# Exploring a minibinder for a rosid C2 domain-containing protein

The target is a C2 domain-containing protein from rosids.

Target sequence: MAANFQTLEITVISAGNLQLNRKPISKNTSVTVRTDTNSQFRTTNMDTEGGAYPQWNEKLVLDLPTHSKSITVEVQCQTSYGVRTFATATIPASDFVGGYVPEGYLHFLSYRLRDYKGEKNGIINISVRMKVPEMYSSCESSTTVSPSMMGFPAAGNNSFGGNIAIGVPVWYGAYQKNY

Starting binder sequence: MDFTKPREVTLNGKTYTAQGEINDPDNPDRLLHVRFLEPATPEDLVDFFKQFEFVDGKYIYIGQ

The two are predicted to dock like this:
Amino acid sequence: MAANFQTLEITVISAGNLQLNRKPISKNTSVTVRTDTNSQFRTTNMDTEGGAYPQWNEKLVLDLPTHSKSITVEVQCQTSYGVRTFATATIPASDFVGGYVPEGYLHFLSYRLRDYKGEKNGIINISVRMKVPEMYSSCESSTTVSPSMMGFPAAGNNSFGGNIAIGVPVWYGAYQKNY
Amino acid sequence: MDFTKPREVTLNGKTYTAQGEINDPDNPDRLLHVRFLEPATPEDLVDFFKQFEFVDGKYIYIGQ
């Protein structure tokens, strides 16, 4: 692949058993997902109702560098001084990139969150998918401009009949994705 | 009771093929990793999570 990034779709679904100062959290919370090598990140809206069991159900889209080894999930609470991270998880990219699992599969993951001392603090539930680039998966859709370059009708006829496909070793739906 | 072999799950009346690991002993922070052959909506994933129960520090699949 010539690109240095792959598109990562992450749905931040929910968290559970979140604590602050050893008590169930009652503050509003959000989640930031961050790449390990660069500071690309995306943040959910605040959950205002779930307390220690928030539900965001929010899809985030990030560009993941091809050399990234992990993503970080940071759970944050609203304070009077702004947003403060209090629990994190590091998810290895091998859970959703490469290996023996085809791209495009949806990965449902539940990870233990930890505080800055490394002690357990809740769990986070996400889904992750590496989005197949449109150029490789469906670029033949309606975007086959009938190339106006091919408007050679005989008597108003475009000569589909033959066969344009014959002269071009066009394979595997580069032009015909859908049967 | 596990997902090491592909199996069907029903989420909101829809059938998905799922395979994965529960309570990975080699990565204790990864409590659940399930791969779906078909894309699932956020609402379906919420239903999927309800099919697990956390008992004695481990997930148990209680769906059917």

All structures and outcomes here are model predictions, and none has been tested in the laboratory.

## Design 1: L to H at position 32

Binder L32, in strand 3, rests against target F108 and S110 and forms a backbone hydrogen bond with S110. What is the call on histidine here: keep, cut or indifferent?

Prediction: Cut; binding worsens relative to the starting sequence, which remains the working design. H32 holds on to S110 but loses F108, and the binder moves, breaking the hydrogen bond from its N27 to target Y111. A polar ring probably suits this partly hydrophobic spot less well than leucine.

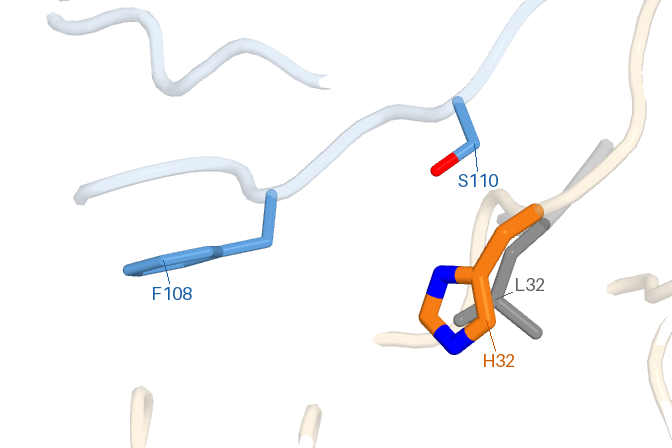
L to H at position 32 near target F108 and S110, with the old side chain gray, the new one orange and target residues blue. Each close-up shows one of several predicted models, with close polar atoms joined by dashes; the description keeps to bonds found in a majority of the models.

## Design 2: F to P at position 48

Binder F48, in helix 1, lies against target F108. How does proline look for binding?

Prediction: Very poor; binding deteriorates sharply from the working design. No reliable bound arrangement emerges. Proline removes the aromatic ring and cannot donate a backbone hydrogen bond, so it may damage both the contact and the helix.

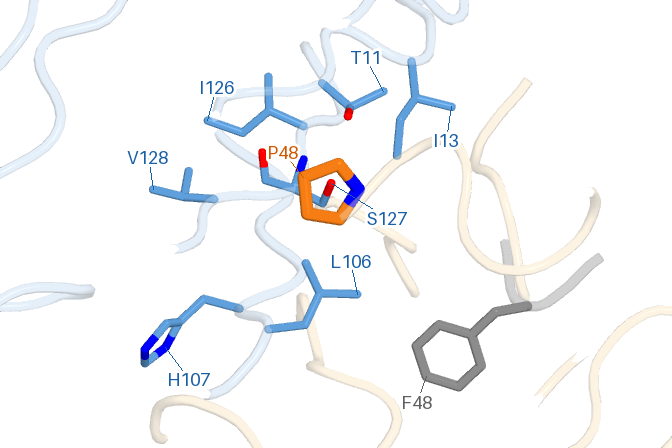
F to P at position 48, overlaid on the earlier pose, near target I13, L106 and H107.

## Design 3: H to W at position 33

Binder H33, in strand 3, hydrogen bonds to target H107 and the backbone of D95, and touches D95 and L109. Is tryptophan a help, a hindrance or neither?

Prediction: A hindrance to binding, so the working design keeps histidine. W33 retains the bond to D95 but meets H107 without a hydrogen bond. The binder repositions, and its F36 and L45 lose target L106 and I13, respectively. Histidine's compact ring, with two nitrogens, seems better able to bridge these polar partners.

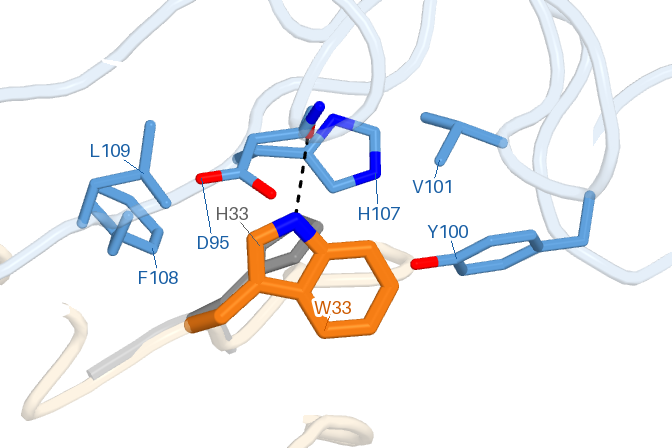
H to W at position 33, with target D95, H107 and L109.

## Design 4: Y to N at position 59

Binder Y59, in strand 5, hydrogen bonds to target S110. Putting asparagine here would impair recognition of the target: true?

Prediction: True; recognition is weaker than in the working design. N59 still bonds to S110, so the contacts alone do not explain the decline. The binder does sit differently, perhaps to accommodate the shorter side chain.

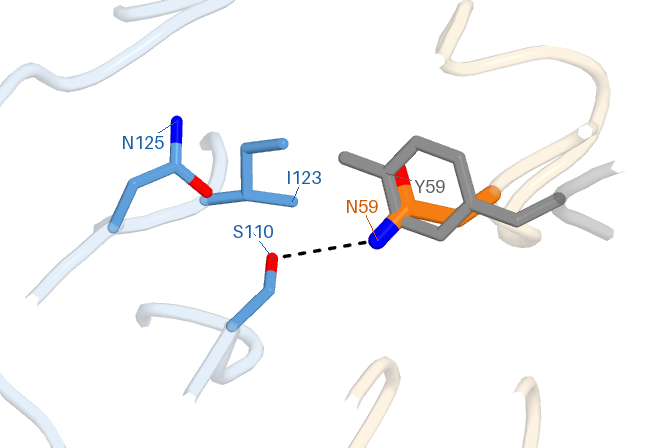
Y to N at position 59, with target S110, I123 and N125.

## Design 5: F to D at position 36

Binder F36, in strand 3, pairs its backbone with target L106 and nestles against L106 and F108. Does aspartate make the binder bind better?

Prediction: No, it binds far worse than the working design. D36 only grazes target V101, Y105 and L106. The binder changes position, its L37 takes over the backbone bond to L106, and its L45 loses target I13. A negative charge is probably costly in this hydrophobic patch.

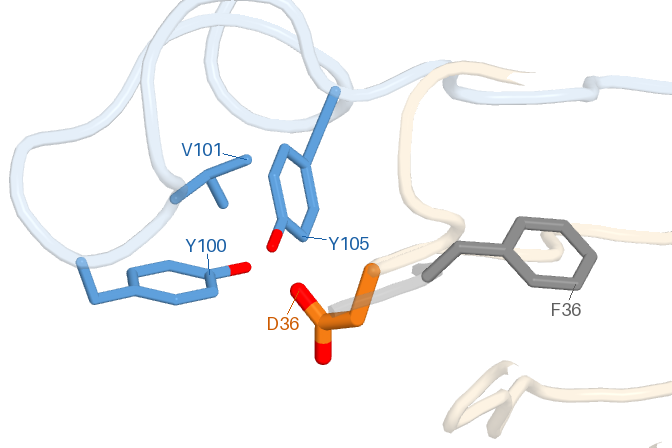
F to D at position 36, with target Y100, V101 and Y105.

## Design 6: F to K at position 48

This replacement puts lysine where the ring of binder F48 meets target F108. Keep, cut or indifferent?

Prediction: Cut; binding falls far below that of the working design. As with proline, the complex cannot be modelled with confidence. Lysine is comfortable in helices, so the two results together suggest that the hydrophobic ring itself matters, whether for the interface or for the binder's fold.

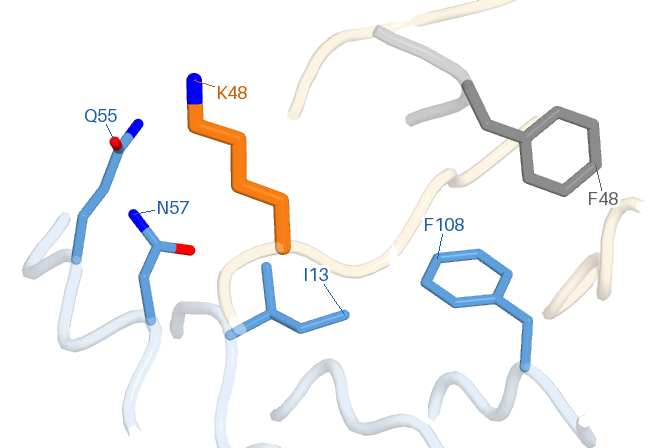
F to K at position 48, overlaid on the earlier pose, near target I13, Q55, N57 and F108.

## Design 7: L to K at position 32

Binder L32 touches target F108 and S110 and pairs with the S110 backbone. How does lysine look in its place?

Prediction: Poor; binding declines, and the working design keeps leucine. K32 preserves these contacts, but binder N27, R30 and F36 lose target Y111, L109 and L106, respectively. Both histidine and lysine introduce polarity, which may unsettle the surrounding interface even when local contacts survive.

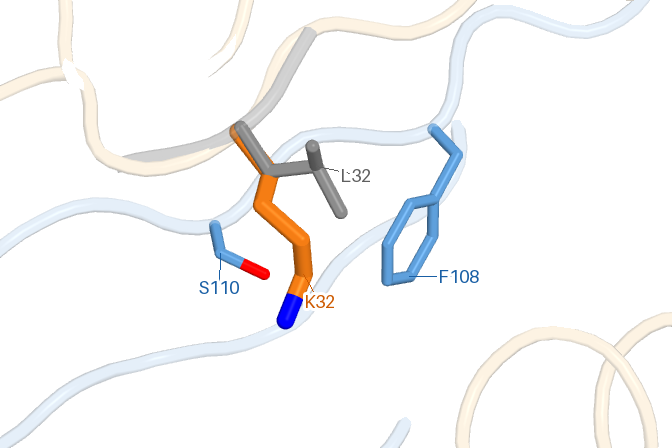
L to K at position 32, with target F108 and S110.

## Design 8: R to M at position 30

Binder R30, in a loop, forms a salt bridge with target D95 and leans on L109 and Y111. What is the verdict on methionine: help, hindrance or neither?

Prediction: Neither, really; binding is about level, and the working design stands. M30 keeps only Y111, which binder L31 now also touches. The salt bridge appears dispensable when a flexible, hydrophobic chain takes arginine's place.

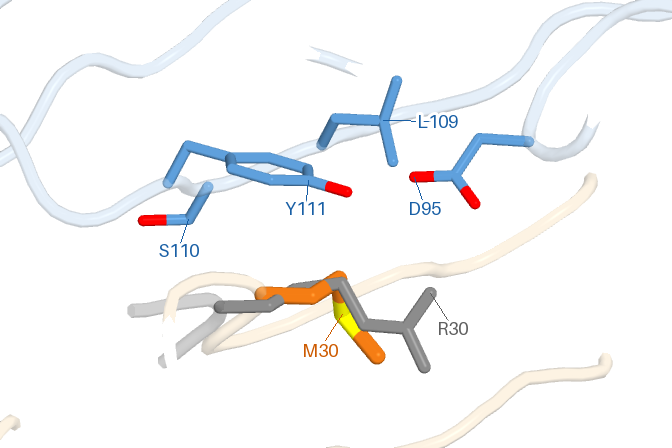
R to M at position 30, with target D95, L109, S110 and Y111.

## Design 9: F to L at position 36

Binder F36 contacts target L106 and F108 and bonds to the L106 backbone. Is it true that leucine would impair recognition?

Prediction: Not true; recognition stays roughly steady, and the working design is unchanged. L36 merely brushes target Y105. The binder resettles, its F48 losing target F108 and its F54 reaching Y179. The contacts do not explain why this costs so little, but the contrast with aspartate suggests that staying hydrophobic matters more than having a ring.

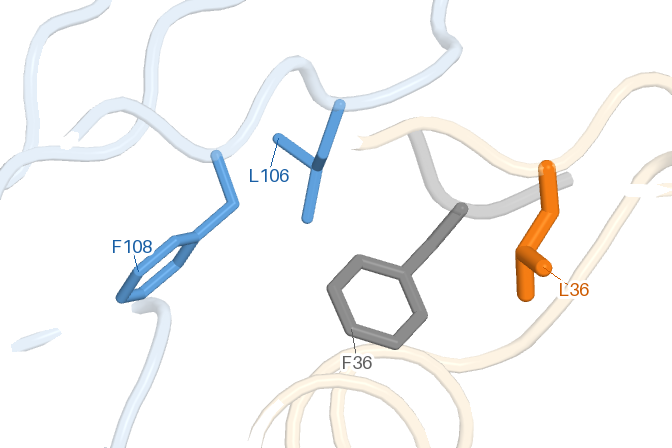
F to L at position 36, with target L106 and F108.

## Design 10: A to I at position 40

Binder A40, in a loop, makes only glancing contact with target L106. Does isoleucine strengthen binding?

Prediction: No, binding stays about the same, so the working design keeps alanine. I40 does settle against L106, but binder F36 loses that residue, while binder L32 and L45 lose target S110 and I13. The added contact may simply be offset by these losses.

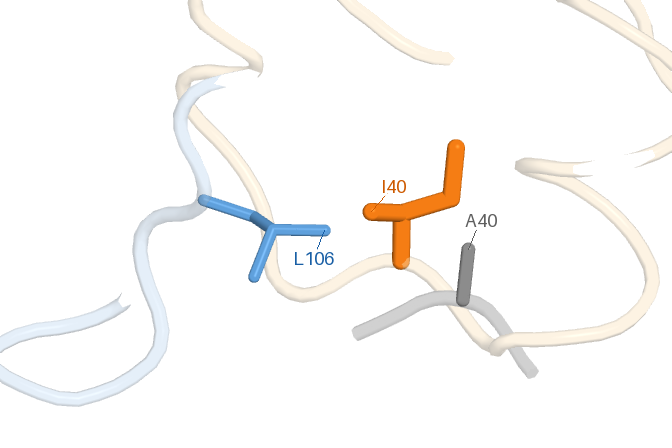
A to I at position 40, with target L106.

## Design 11: A to W at position 40

Here tryptophan replaces binder A40, which just skims target L106. Should it be kept or cut, or is it indifferent?

Prediction: Indifferent; binding is essentially flat, and the working design stays. W40 only brushes target G104, L106 and R129, and the binder adjusts its position, trading some contacts for others. This site seems to have room for bulk without rewarding it.

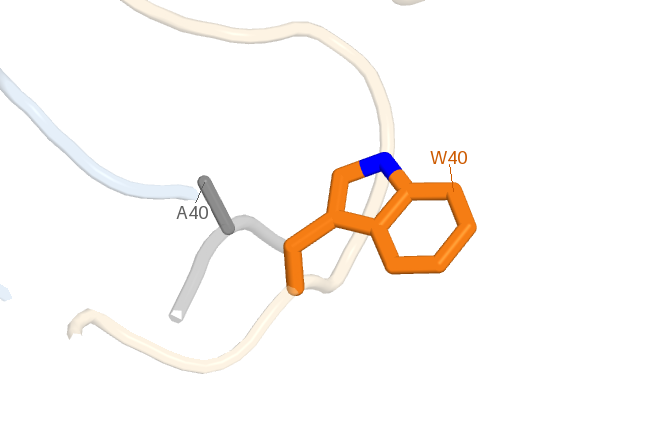
A to W at position 40, with no target residue near enough to be drawn.

## Design 12: R to F at position 30

Binder R30 pairs its charge with target D95 and lies along L109 and Y111. How does phenylalanine look for binding?

Prediction: Poor; binding is weaker than in the working design. F30 touches D95 and Y111 without a salt bridge, the binder is displaced, and its N27 and D29 lose their hold on Y111. Since methionine also lacks the charge and is tolerated, the rigid, bulky ring is the likelier problem.

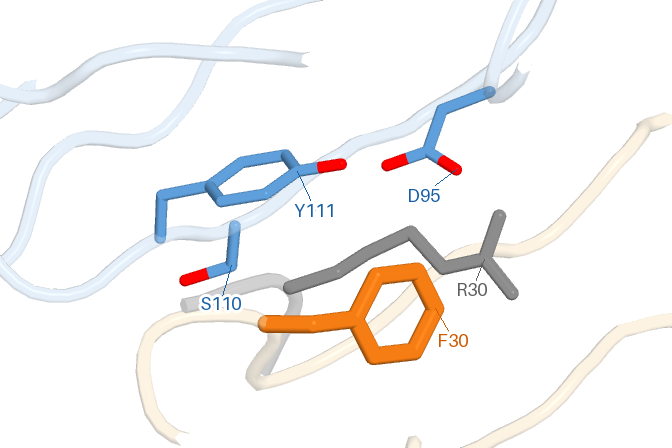
R to F at position 30, with target D95, S110 and Y111.

## Design 13: L to A at position 37

Binder L37, in the loop after strand 3, rests on target Y105. Would alanine be a help, a hindrance or neither?

Prediction: A help; binding improves, and this becomes the working design. A37 still touches Y105, and no new contact accounts for the gain. A methyl group appears sufficient here, and shedding bulk may let the loop sit more comfortably.

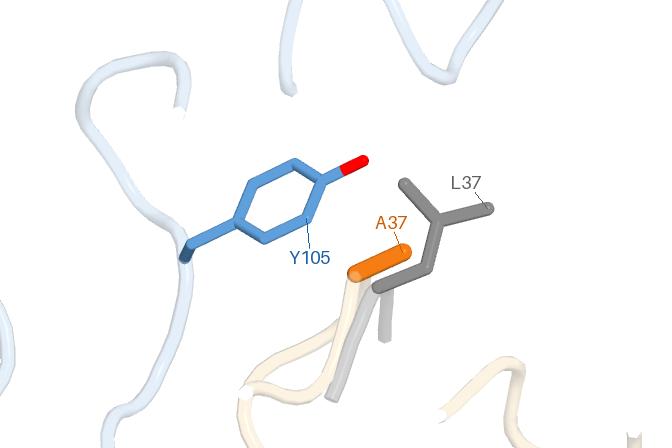
L to A at position 37, with target Y105.

## Design 14: E to K at position 38

Binder E38, in the same loop, lightly touches target L106. Reversing its charge with lysine would impair recognition: true?

Prediction: True; recognition drops below that of the working design, which now carries A37. K38 finds no lasting partner on the target, although binder P39 gains contact with L106. The cause is unclear from the contacts; altered electrostatics around the loop is one possibility.

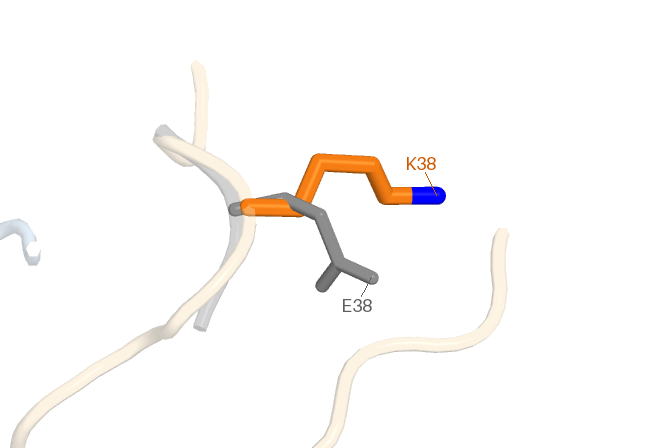
E to K at position 38, with no target residue within drawing range.

## Design 15: V to M at position 34

Binder V34, in strand 3, forms a backbone hydrogen bond with target F108. Does methionine give tighter binding?

Prediction: No, it binds worse than the working design. M34 keeps the bond, and the contacts offer no explanation. Valine's branched side chain favors strand geometry, so it may hold the backbone in shape better than methionine does.

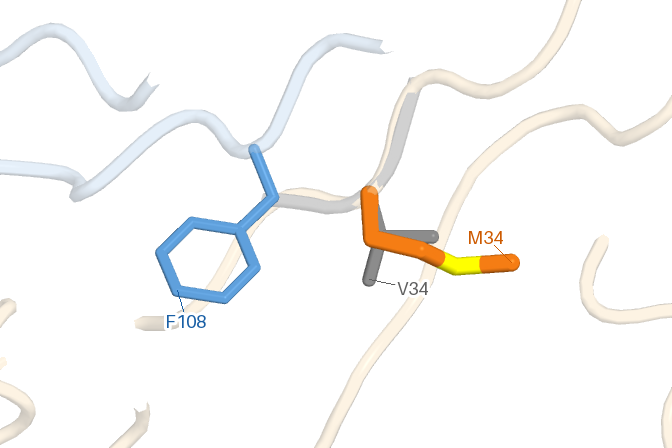
V to M at position 34, with target F108.

## Design 16: F to L at position 49

Binder F49, in helix 1, sits against target F108 and N125. What is the call on leucine: keep, cut or indifferent?

Prediction: Keep; binding improves, and L49 joins A37 in the working design. It touches the same target residues, so the contacts do not reveal the cause. Leucine remains hydrophobic, is smaller and favors helices, any of which could make for an easier fit.

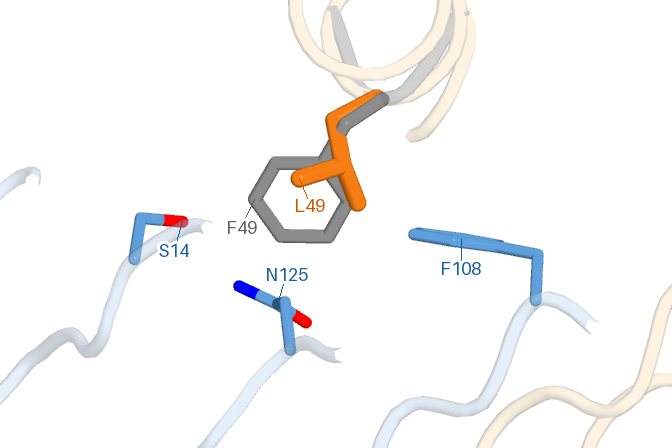
F to L at position 49, with target S14, F108 and N125.

## Design 17: R to P at position 35

In the working design, binder R35 in strand 3 lies against target V101 and H107. How does proline look here?

Prediction: Poor; binding deteriorates, so arginine stays. P35 keeps V101 and meets target Y172 but loses H107. The binder moves, loosening its H33 from target D95 and its L45 from L106. Proline probably distorts the strand that pairs with the target.

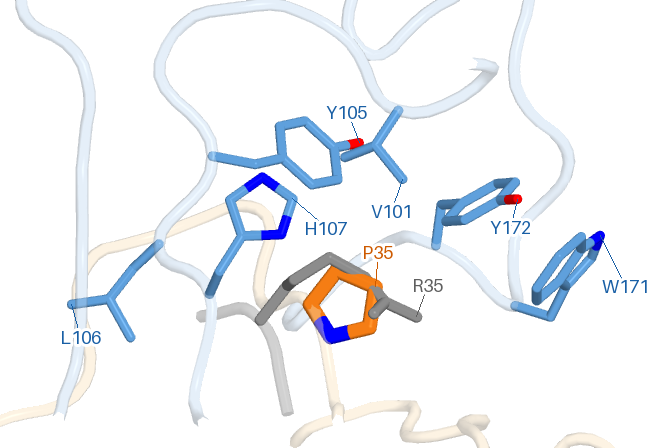
R to P at position 35, with target V101, H107, W171 and Y172.

## What does this target want from a binder?

The best design combines L to A at position 37 with F to L at position 49. It is predicted to bind far better than the starting design, with a confidently modelled interface.

Final binder sequence: MDFTKPREVTLNGKTYTAQGEINDPDNPDRLLHVRFAEPATPEDLVDFLKQFEFVDGKYIYIGQ

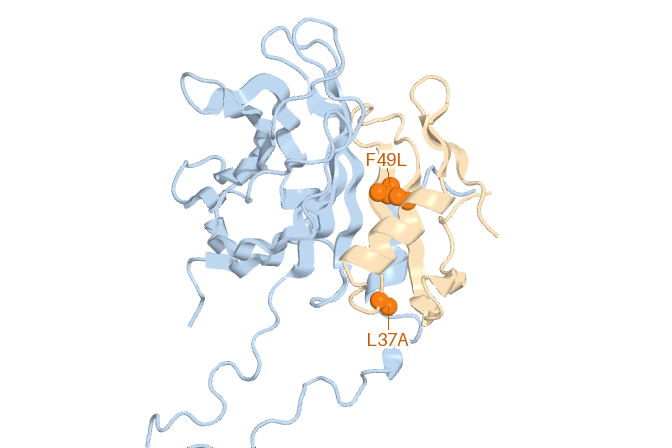
The final complex, with the target pale blue, the binder pale orange and the side chains that differ from the start as orange spheres.

The predictions favor a binder strand, positions 31 to 36, whose backbone pairs with target S110, F108 and L106. Along it they prefer leucine to polar residues at 32, histidine at 33 for target D95 and H107, valine at 34 and a hydrophobic residue at 36. Tyrosine is preferred to asparagine at 59, beside target S110.

Binder L45, F48 and L49 gather around target F108, and F48 looks especially important to preserve. Smaller hydrophobic side chains are favored at 37 and 49, while extra bulk at 40 brings no predicted benefit. Position 30 accepts a flexible chain, with or without the salt bridge.

The predictions advise against proline at 35 or 48, aspartate at 36, lysine at 38 or 48, and larger aromatic rings at 30 or 33.